A tryptophan sat out in the open on this target, on a strand, with arginines, acidic residues and small polar residues around it. A flat, greasy ring in such charged company gives a binder two very different things to satisfy. The target was hydroxyisourate hydrolase, an enzyme of urate breakdown, and the binder was an antibody Fv, a heavy and a light variable domain.

The target, possibly one domain of the enzyme: MLAERRRFRLPWRHAQGRDMMAGGISIHAVDVASGRPAQGLRVEIWRIDPDSSRIADGRLGANGVLDHPIVQGAGVTAGEYEVLFHLGEFFADSDGFLTVTPFRFRIKNVDEHFHLPLKFTRWGYSLFRGA

The starting binder, heavy chain and light chain: VH: EVQLVESGGGLVQPGGSLRLSCAASGFTVNDFDMSWVRQAPGKGPEWVANIMYYSSLIHYVDSVKGRFTISRDNAKNSLYLQMNSLRAEDTAVYYCARDGPSDLGFAYWGQGTLVTVSS VL: DIQMTQSPSSLSASVGDRVTVTCRASEFIEKYLNWYQQKPGKAPKVLIYAANQLASGVPSRFSGSGSGTDFTLTISSLQPEDFATYYCQQDQKMPFTFGQGTKLEIK

In silico complex, binder last:
Amino acid sequence: MLAERRRFRLPWRHAQGRDMMAGGISIHAVDVASGRPAQGLRVEIWRIDPDSSRIADGRLGANGVLDHPIVQGAGVTAGEYEVLFHLGEFFADSDGFLTVTPFRFRIKNVDEHFHLPLKFTRWGYSLFRGA
Amino acid sequence: EVQLVESGGGLVQPGGSLRLSCAASGFTVNDFDMSWVRQAPGKGPEWVANIMYYSSLIHYVDSVKGRFTISRDNAKNSLYLQMNSLRAEDTAVYYCARDGPSDLGFAYWGQGTLVTVSS
Amino acid sequence: DIQMTQSPSSLSASVGDRVTVTCRASEFIEKYLNWYQQKPGKAPKVLIYAANQLASGVPSRFSGSGSGTDFTLTISSLQPEDFATYYCQQDQKMPFTFGQGTKLEIK
């Protein structure tokens, strides 16, 4: 029997008006002290190995999500990546504890989707690769 | 007021060395990506190197790798470019420029310092 | 490395003219394209960033357009102080690269 369930091997699919996410990087951020999505938070996504390329640079929308072609895989190749969350700017606090929060990870299989759910306060954050 | 002032340029023989300095005021150098950009006579600018503010990652244009070293000194609020094994094609005005994380391109430049590499 | 090609290399125009300068990238750079003005003996000055965003203090007669690989700088009504050399520059991929320049001269 060679039939496989495609669900276990297929990239994540998005139900909100998008047909398919074959790979890509998605961002969702929530300020957990206020319970609000992080609208306006600047996010940069760089590939830092093997080259040094800006793949995305944008601000999160009202739902705290990055709206950029990178979510569907545009510009994503195998390599090492770094996401920069501009939390100091978001809080508009030049004396604040958090300034720019990096998250580095490796992509080997470009067909996988990488969801990055950031939860933060002025004093810290959590970020674990999501589903 | 943001200001950048370069110094250390001059005439040097091929194979020689120079150290350029860039004194910054009106901002903290360590809070920004900082770049060196050069412009040879009659030519357009060429980005040479940068040092990134949060991780100190350093990047160079290929023509200077192994010869030039960018660095910064937060106590002196200054950026440096150590230039070794200089060649005639390194002759240019060297600018220091503030880059990121401002997202505004190179919004601030110094007045430049001339480096002439000639026998 | 991403090659940036400007056209034309020089341009003669009169005060009041509408002027366009183009810039082509050898690879897709999305919107990560800046425009600079440079006058003799001076450092470049940013006019436009992110393809179409006007930098602070730059007159509204300057505008930028384009995405992907083809970009345009427009001066809607040329003024005497606009005679300079103009450069495009991509900041999507290191090494960051500039076009060869467009010299704008008075006719």

Every structure here, and every verdict on binding, came out of a computer; nothing was measured. Numbers simply count along each chain, so they aren't standard antibody numbers.

That tryptophan was the target's Trp46. In the starting model, light-chain Met94 lay against it. Nearby, light-chain Lys93 paired with the target's Asp51, and light-chain Asp91 and Gln92 held the target's Arg54. Light-chain Glu30 and Tyr32 reached the target's His68 and Asp57. On the other side, heavy-chain Tyr53, Tyr54 and His59 met the target's Val100, Glu82 and Ser52, while heavy-chain Pro101 and Asp103 leaned on His86 and Arg42. I'll call the best design so far the template.

The first variant carried two changes, heavy-chain Ser55 to Met and light-chain Lys93 to Gly. I'd call the pair a clear loser for predicted binding, by a wide margin, so the template stayed. Ser55 had only grazed the target's Arg104, but Lys93 had made a salt bridge with Asp51 and lain against Ser53. The model gave no trustworthy placement for the variant, so there were no new contacts to read. Glycine has no side chain to carry a charge, which probably hurt beside Asp51, though the two changes weren't separated.

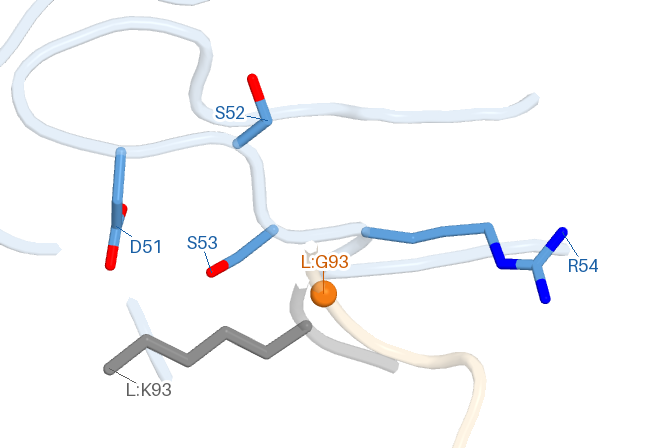
Light-chain Lys93 to Gly, with the old side chain in gray, the new residue in orange and the target's Asp51, Ser52, Ser53 and Arg54 in blue. Only one of the repeated predictions is pictured each time, with dashes for its possible hydrogen bonds; the text counts only contacts that most of the models share.

Next came light-chain Glu30 to Ser with light-chain Lys93 to Val. Logged against the template, the prediction was much worse, and the template was kept. Glu30 had hydrogen-bonded to the target's His68, and Lys93 again had its salt bridge with Asp51. Once more the predicted placement was too uncertain to interpret. Valine fills space but can't replace lysine's charge, a likely contributor to the loss; the serine may have mattered too.

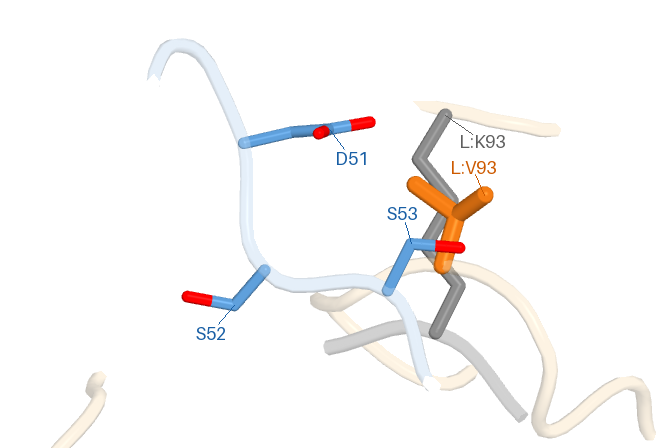
Light-chain Lys93 to Val, beside the target's Asp51, Ser52 and Ser53.

The next variant had one change, light-chain Gln92 to His. Against the target, the histidine form was predicted to perform worse than the template, which stayed in place. Gln92 had gripped Arg54 twice, once backbone to backbone and once from its side chain to the arginine's backbone. No reliable pose came back. Histidine is polar too, so polarity alone doesn't explain the result; its ring may simply have fitted less well than the slimmer glutamine.

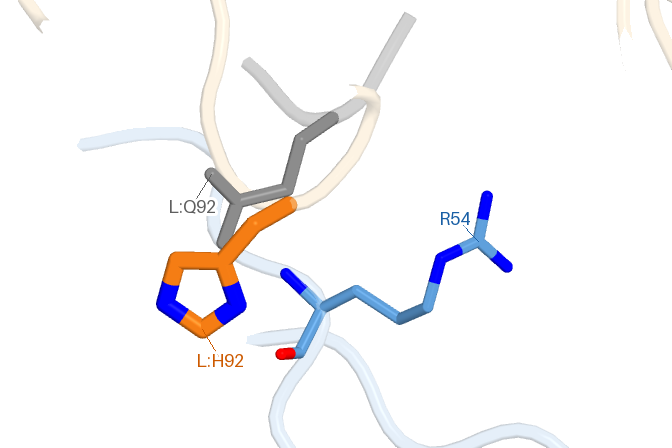
Light-chain Gln92 to His, facing the target's Arg54.

Then heavy-chain Ser55 to Leu was paired with heavy-chain Pro101 to Gly. With both in place, the binder was predicted to hold the target about as tightly as the template did, and the template wasn't replaced. Leu55 found no steady partner. Gly101 only brushed Arg42, Arg54 and Asp57, losing proline's packing on His86 and its backbone hydrogen bond to Arg42. Meanwhile the neighboring heavy-chain Ser102 gained hydrogen bonds and packing on Asp57, while heavy-chain Asp103 and light-chain Tyr32 and Lys93 lost packing. My inference is that gains and losses roughly cancelled.

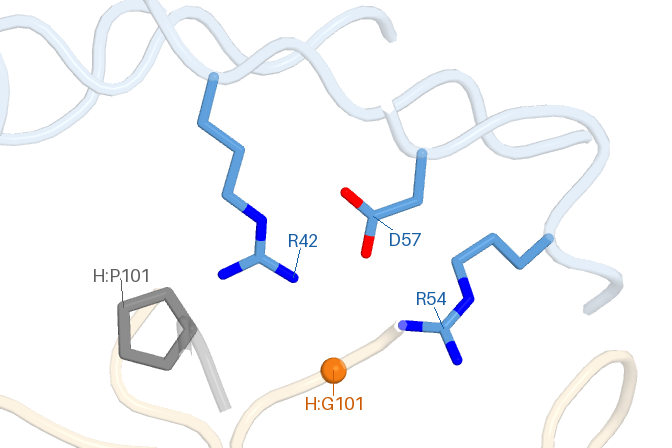
Heavy-chain Pro101 to Gly, with the old binder laid onto the new pose near the target's Arg42, Arg54 and Asp57.

Light-chain Lys31 to Tyr was tried alone. Here's my read: probably a loss in affinity, so the template carried on. Lys31 had made only slight contact with the target's Asp57, and the variant's pose was too unsure to show what Tyr31 did. Swapping a positive side chain for a neutral ring near an acidic residue may have cost something, but the contacts can't confirm it.

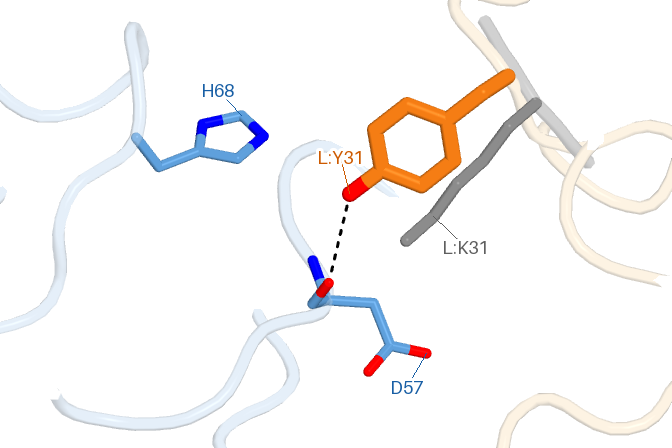
Light-chain Lys31 to Tyr, near the target's Asp57 and His68.

Light-chain Met94 to Leu, against the template, on predicted binding: advantage to the template, which was retained. Met94 had packed on Trp46 and Ser52, with a backbone-to-backbone hydrogen bond to Ser52. The model couldn't place the leucine form dependably. Both side chains are greasy, so the difference probably lay in shape: leucine is shorter and branched, methionine long and flexible.

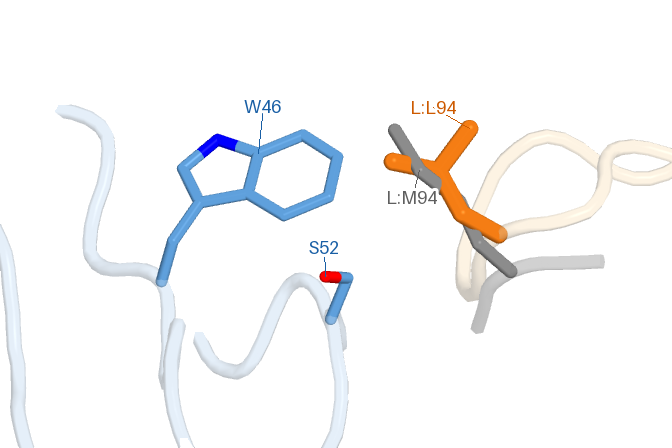
Light-chain Met94 to Leu, against the target's Trp46 and Ser52.

The following variant joined heavy-chain Tyr54 to Thr with light-chain Glu30 to Ile. I'd call it a winner for predicted binding, and it became the new template. The whole pose shifted. Thr54 kept packing on the target's Leu84 but gave up tyrosine's hydrogen bond to Glu82. Ile30 gave up the bond to His68 and settled against Ile55, Pro69, Ala74 and Gly75. Heavy-chain Tyr53 gained a hydrogen bond to His86, and heavy-chain Met52 now touched Trp46. A greasy side chain suits that largely nonpolar patch, which plausibly helped, but the two changes can't be credited separately.

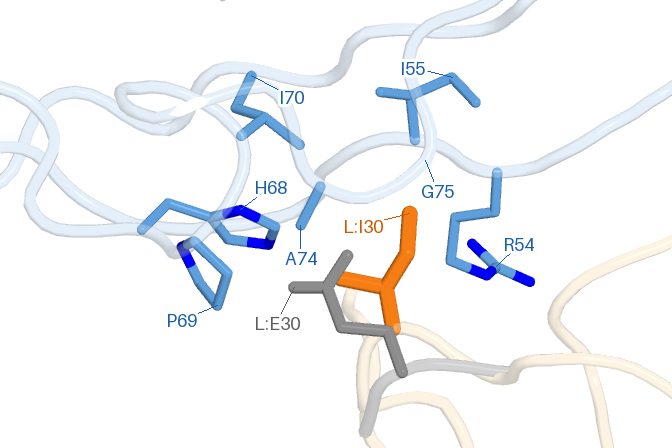
Light-chain Glu30 to Ile, with the old binder laid onto the new pose near the target's Arg54, Ile55, His68, Pro69, Ile70, Ala74 and Gly75.

On that template, heavy-chain Asp31 was changed to Phe. The log entry read: predicted worse, template unchanged. Neither Asp31 nor Phe31 made a steady contact with the target. What faded was on the light chain, where Ile30 lost its packing on Ala74 and Gly75, and Lys31 lost its packing on His68. The contacts don't show how a change at heavy-chain 31 would bring that about.

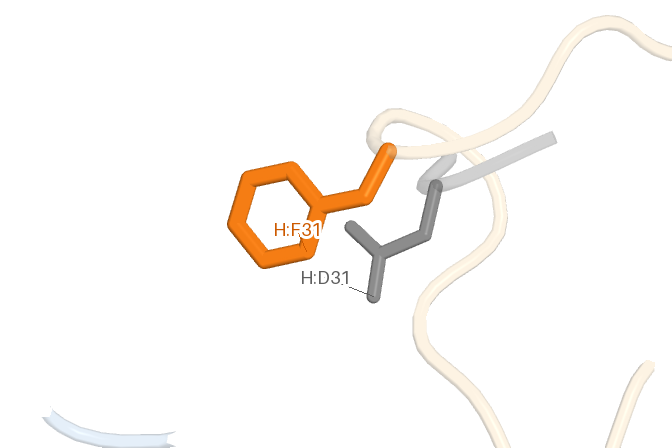
Heavy-chain Asp31 to Phe, with no target residue close enough to be drawn.

Light-chain Phe96 to Trp followed. Against the target, the tryptophan form was predicted to perform better than the template, and it took over that role. Phe96 had only skimmed Trp46 and Arg54; Trp96 packed squarely on Trp46. Heavy-chain His59 lost its hydrogen bond to Ser52 in the same model. The likely reason for the gain is the larger aromatic surface offered to the target's own tryptophan.

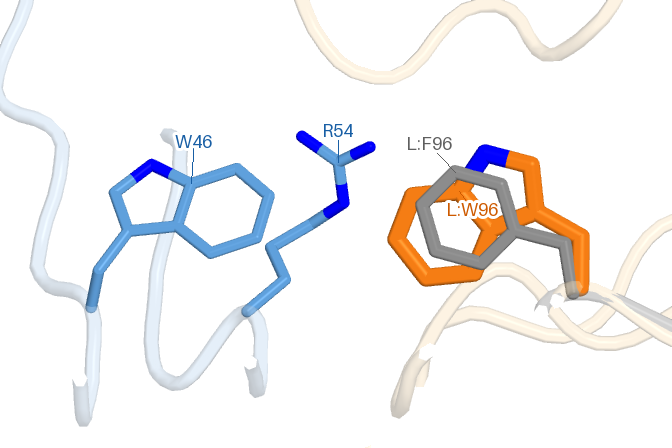
Light-chain Phe96 to Trp, near the target's Trp46 and Arg54.

Two neighbors then changed together, heavy-chain Ser102 to Asp and heavy-chain Asp103 to Ala. With them, the binder was predicted to hold on more tightly than the template did, and the pair was carried forward. Ser102 had barely met Arg42 and Asp57. Asp102 formed salt bridges with Arg42 and Arg59, and its backbone bonded to Asp57, although its charge also sat close to that like-charged residue. Ala103 packed on Arg54 and Asp57 and made its own backbone hydrogen bond to Asp57. Heavy-chain Pro101 lost its backbone bond to Arg42. A negative charge near two arginines makes sense as a source of the gain, but the alanine may share the credit.

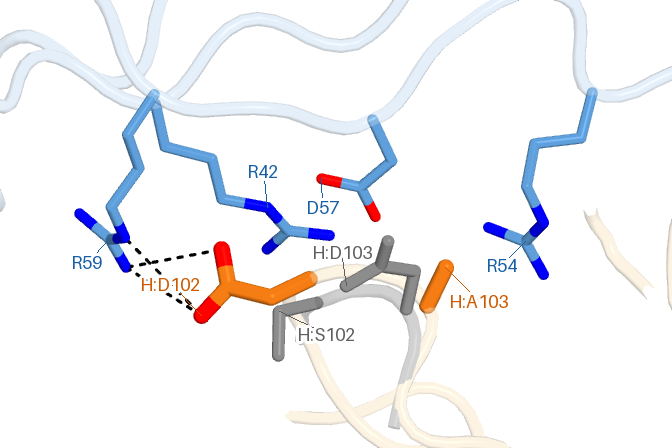
Heavy-chain Ser102 to Asp and Asp103 to Ala, among the target's Arg42, Arg54, Asp57 and Arg59.

Heavy-chain Asp102 to Gly was next, together with light-chain Ile30 to Phe. Here's my read: probably a loss in affinity, and the template held its place. Gly102 lost both salt bridges and merely brushed Arg42, Arg54 and Asp57. Phe30 packed on His68, Ala74 and Gly75 but no longer on Ile55 or Pro69. Contacts from heavy-chain Thr54 to Val100, and from light-chain Phe28 and Lys31 to Gly75 and His68, went as well. Losing the charge near the arginines probably hurt, though the phenylalanine's share is unknown.

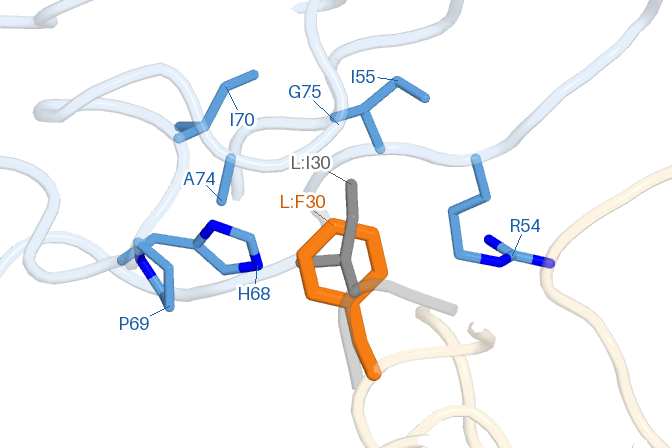
Light-chain Ile30 to Phe, near the target's Arg54, Ile55, His68, Pro69, Ile70, Ala74 and Gly75.

Heavy-chain Thr54 to Asn and light-chain Lys93 to Ser, against the template: a large predicted advantage to the template, which remained. Thr54 had packed on Leu84 and Val100, and Lys93 on Asp51 and Ser53. The model offered no dependable pose for the variant. Serine is small and uncharged, so it can't give Asp51 what lysine could, which is a probable part of the loss. Asparagine's part remained unresolved.

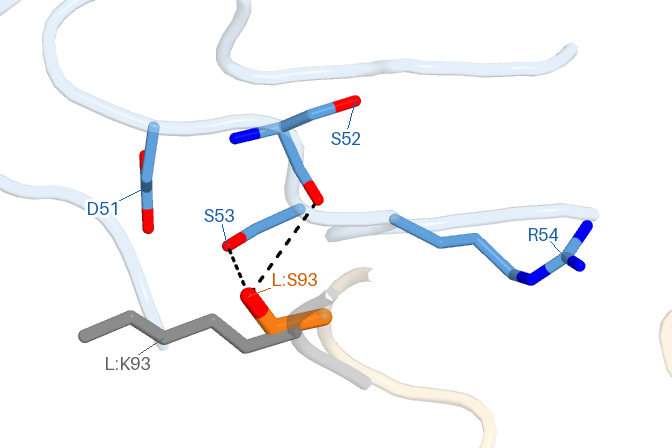
Light-chain Lys93 to Ser, near the target's Asp51, Ser52, Ser53 and Arg54.

Heavy-chain Asp99 to Leu then went in with light-chain Lys31 to Tyr. I'd call this pair a loser for predicted binding, and the template was kept. Leu99 hardly met Arg54. Tyr31 looked busy, packing on the target's Phe8 and Pro69 and hydrogen-bonding to His68, where Lys31 had simply packed. But light-chain Phe28 let go of Gly75, and light-chain Trp96 let go of Trp46. Those lost contacts may have outweighed the new ones; the model doesn't say which change was responsible.

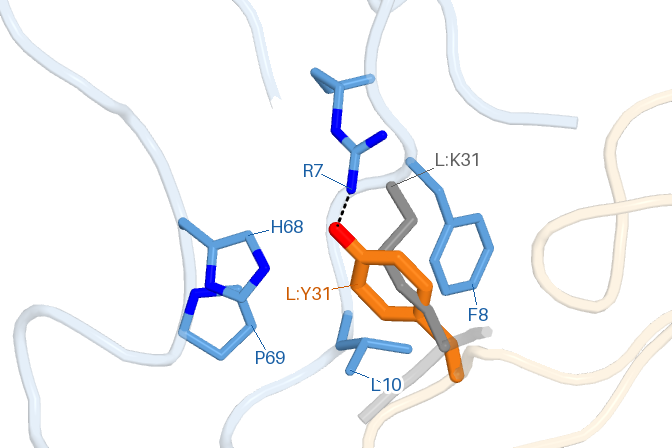
Light-chain Lys31 to Tyr, with the old binder laid onto the new pose near the target's Arg7, Phe8, Leu10, His68 and Pro69.

Light-chain Tyr32 to Phe was a single change, removing little more than a hydroxyl group. The log entry read: predicted far worse, template unchanged. Tyr32 had packed on Arg54 and Ala56 while its side chain hydrogen-bonded to Asp57's backbone and to His68. Phe32 still packed there, touching Ile55 and Asp57 too, but both hydrogen bonds were gone. The pose shifted, heavy-chain Thr54 left Leu84, and heavy-chain Asp102 lost its salt bridge with Arg42, while heavy-chain Pro101 regained a backbone bond to that arginine. The missing hydroxyl is the likeliest cause.

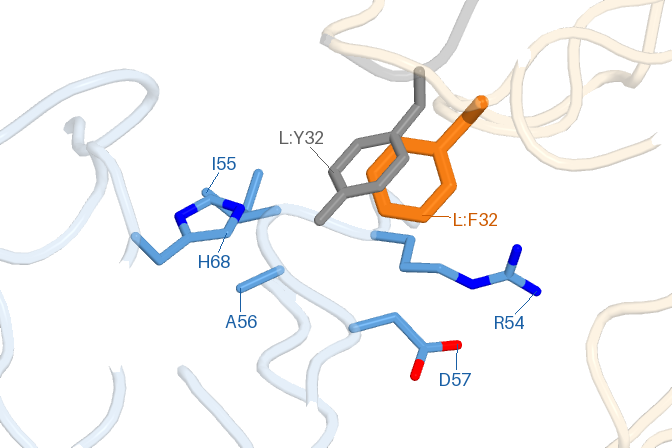
Light-chain Tyr32 to Phe, near the target's Arg54, Ile55, Ala56, Asp57 and His68.

Heavy-chain Asp31 to Phe came back, this time with heavy-chain Pro101 to Met. Against the target, this form was predicted to perform far worse than the template, which stayed. Phe31 again touched nothing steadily, and Met101 only grazed Arg42, Arg59 and Glu89. Heavy-chain Ala103 lost its backbone hydrogen bond to Asp57, and light-chain Phe28 and Lys31 lost their packing on Gly75 and His68. The contacts record those losses without explaining them or dividing the blame.

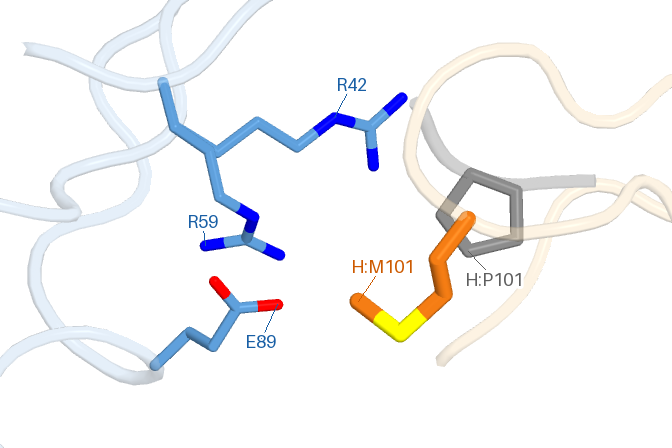
Heavy-chain Pro101 to Met, near the target's Arg42, Arg59 and Glu89.

Next, heavy-chain Leu57 to Arg was combined with heavy-chain Asp99 to Leu. After both changes, the binder was predicted to hold the target more tightly than the template did, and the variant became the new template. Leu57 had made no steady contact; Arg57 formed a salt bridge with Glu82, despite sitting near the like-charged Arg104. Leu99 barely reached Arg54. Heavy-chain Ala103 lost packing on Arg54, and light-chain Gln92 lost its side-chain bond to that residue's backbone. The new opposite-charge pairing is a sensible explanation, but Leu99's effect wasn't isolated.

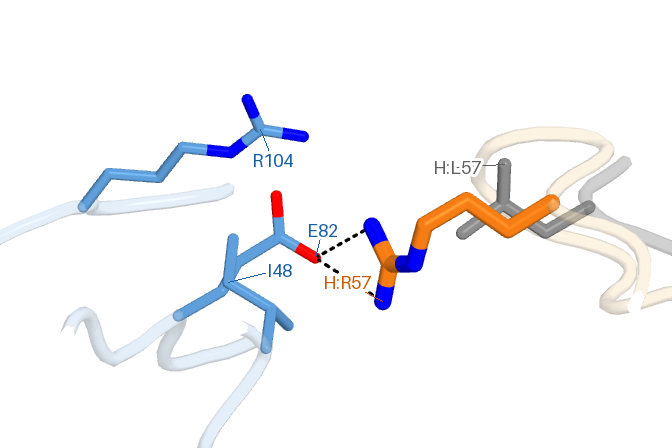
Heavy-chain Leu57 to Arg, near the target's Ile48, Glu82 and Arg104.

Light-chain Tyr32 to Phe was then repeated on this newer template. Here's my read: probably a large loss in affinity, so the template survived. As before, Phe32 packed on Arg54, Ile55, Ala56 and Asp57 but lacked tyrosine's hydrogen bonds to Asp57's backbone and His68. Heavy-chain Thr54 lost Leu84, heavy-chain Ala103 lost its packing on Asp57, and light-chain Ile30 lost Ala74. Losing the hydroxyl again fits the result.

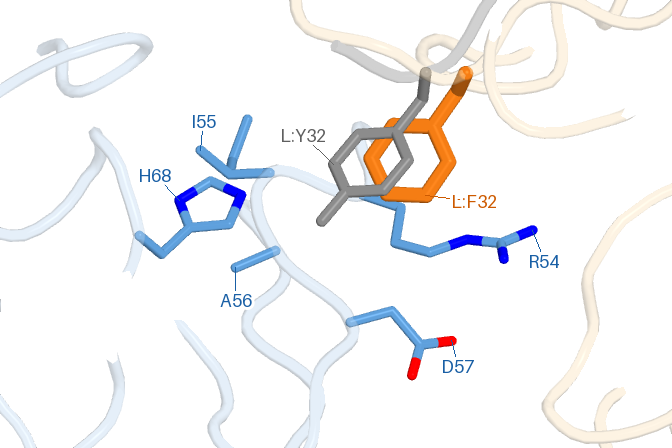
Light-chain Tyr32 to Phe on the newer template, near the target's Arg54, Ile55, Ala56, Asp57 and His68.

That left the variant with heavy-chain Arg57 and Leu99 as the overall best, also carrying heavy-chain Thr54, Asp102 and Ala103 and light-chain Ile30 and Trp96. It was predicted to bind far better than the starting design.

The final binder, heavy chain and light chain: VH: EVQLVESGGGLVQPGGSLRLSCAASGFTVNDFDMSWVRQAPGKGPEWVANIMYTSSRIHYVDSVKGRFTISRDNAKNSLYLQMNSLRAEDTAVYYCARLGPDALGFAYWGQGTLVTVSS VL: DIQMTQSPSSLSASVGDRVTVTCRASEFIIKYLNWYQQKPGKAPKVLIYAANQLASGVPSRFSGSGSGTDFTLTISSLQPEDFATYYCQQDQKMPWTFGQGTKLEIK

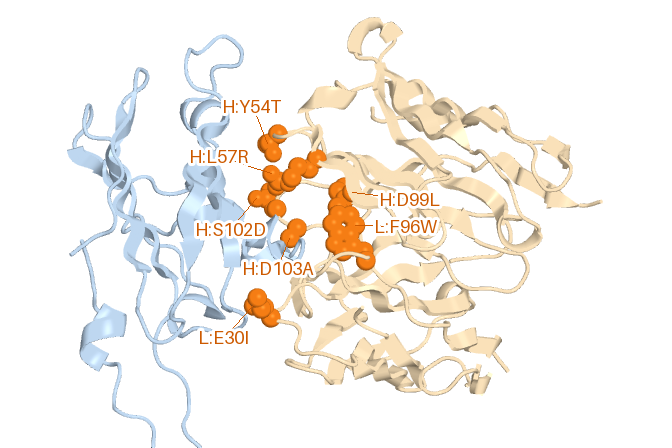
The whole final complex, with the target in pale blue, the binder in pale orange and the side chains that differ from the start as orange spheres.

So what did this target want, as far as the predictions go? They favored keeping light-chain Tyr32 above all: an aromatic ring with a hydroxyl, bonded to Asp57's backbone and His68. Phenylalanine failed there on two templates. They favored lysine at light-chain 93, near Asp51; glycine, valine and serine all came with large losses, though always alongside another change. Light-chain Met94 and Gln92 were best left alone, on one test each, and light-chain Lys31 did better than tyrosine both times.

At light-chain 30, a greasy, branched isoleucine suited the patch of Ile55, Pro69, Ala74 and Gly75, though it was never tested alone. At light-chain 96, tryptophan beat phenylalanine in a clean comparison, even though its contact with Trp46 wasn't among those listed for the final pose.

On the heavy chain, the predictions favored an acid at 102, near Arg59 and at times Arg42, and a positive charge at 57 to meet Glu82. Both arrived with partners, so hold those lessons a little loosely. Small Thr54 sat well against Leu84 and Val100. Phenylalanine at heavy-chain 31 was best avoided: it lost alone and again in company, for reasons the contacts never revealed. In short, the models favored matching charge to charge around the rim, offering greasy surface to the nonpolar patch and the tryptophan, and never giving up the tyrosine hydroxyl between them.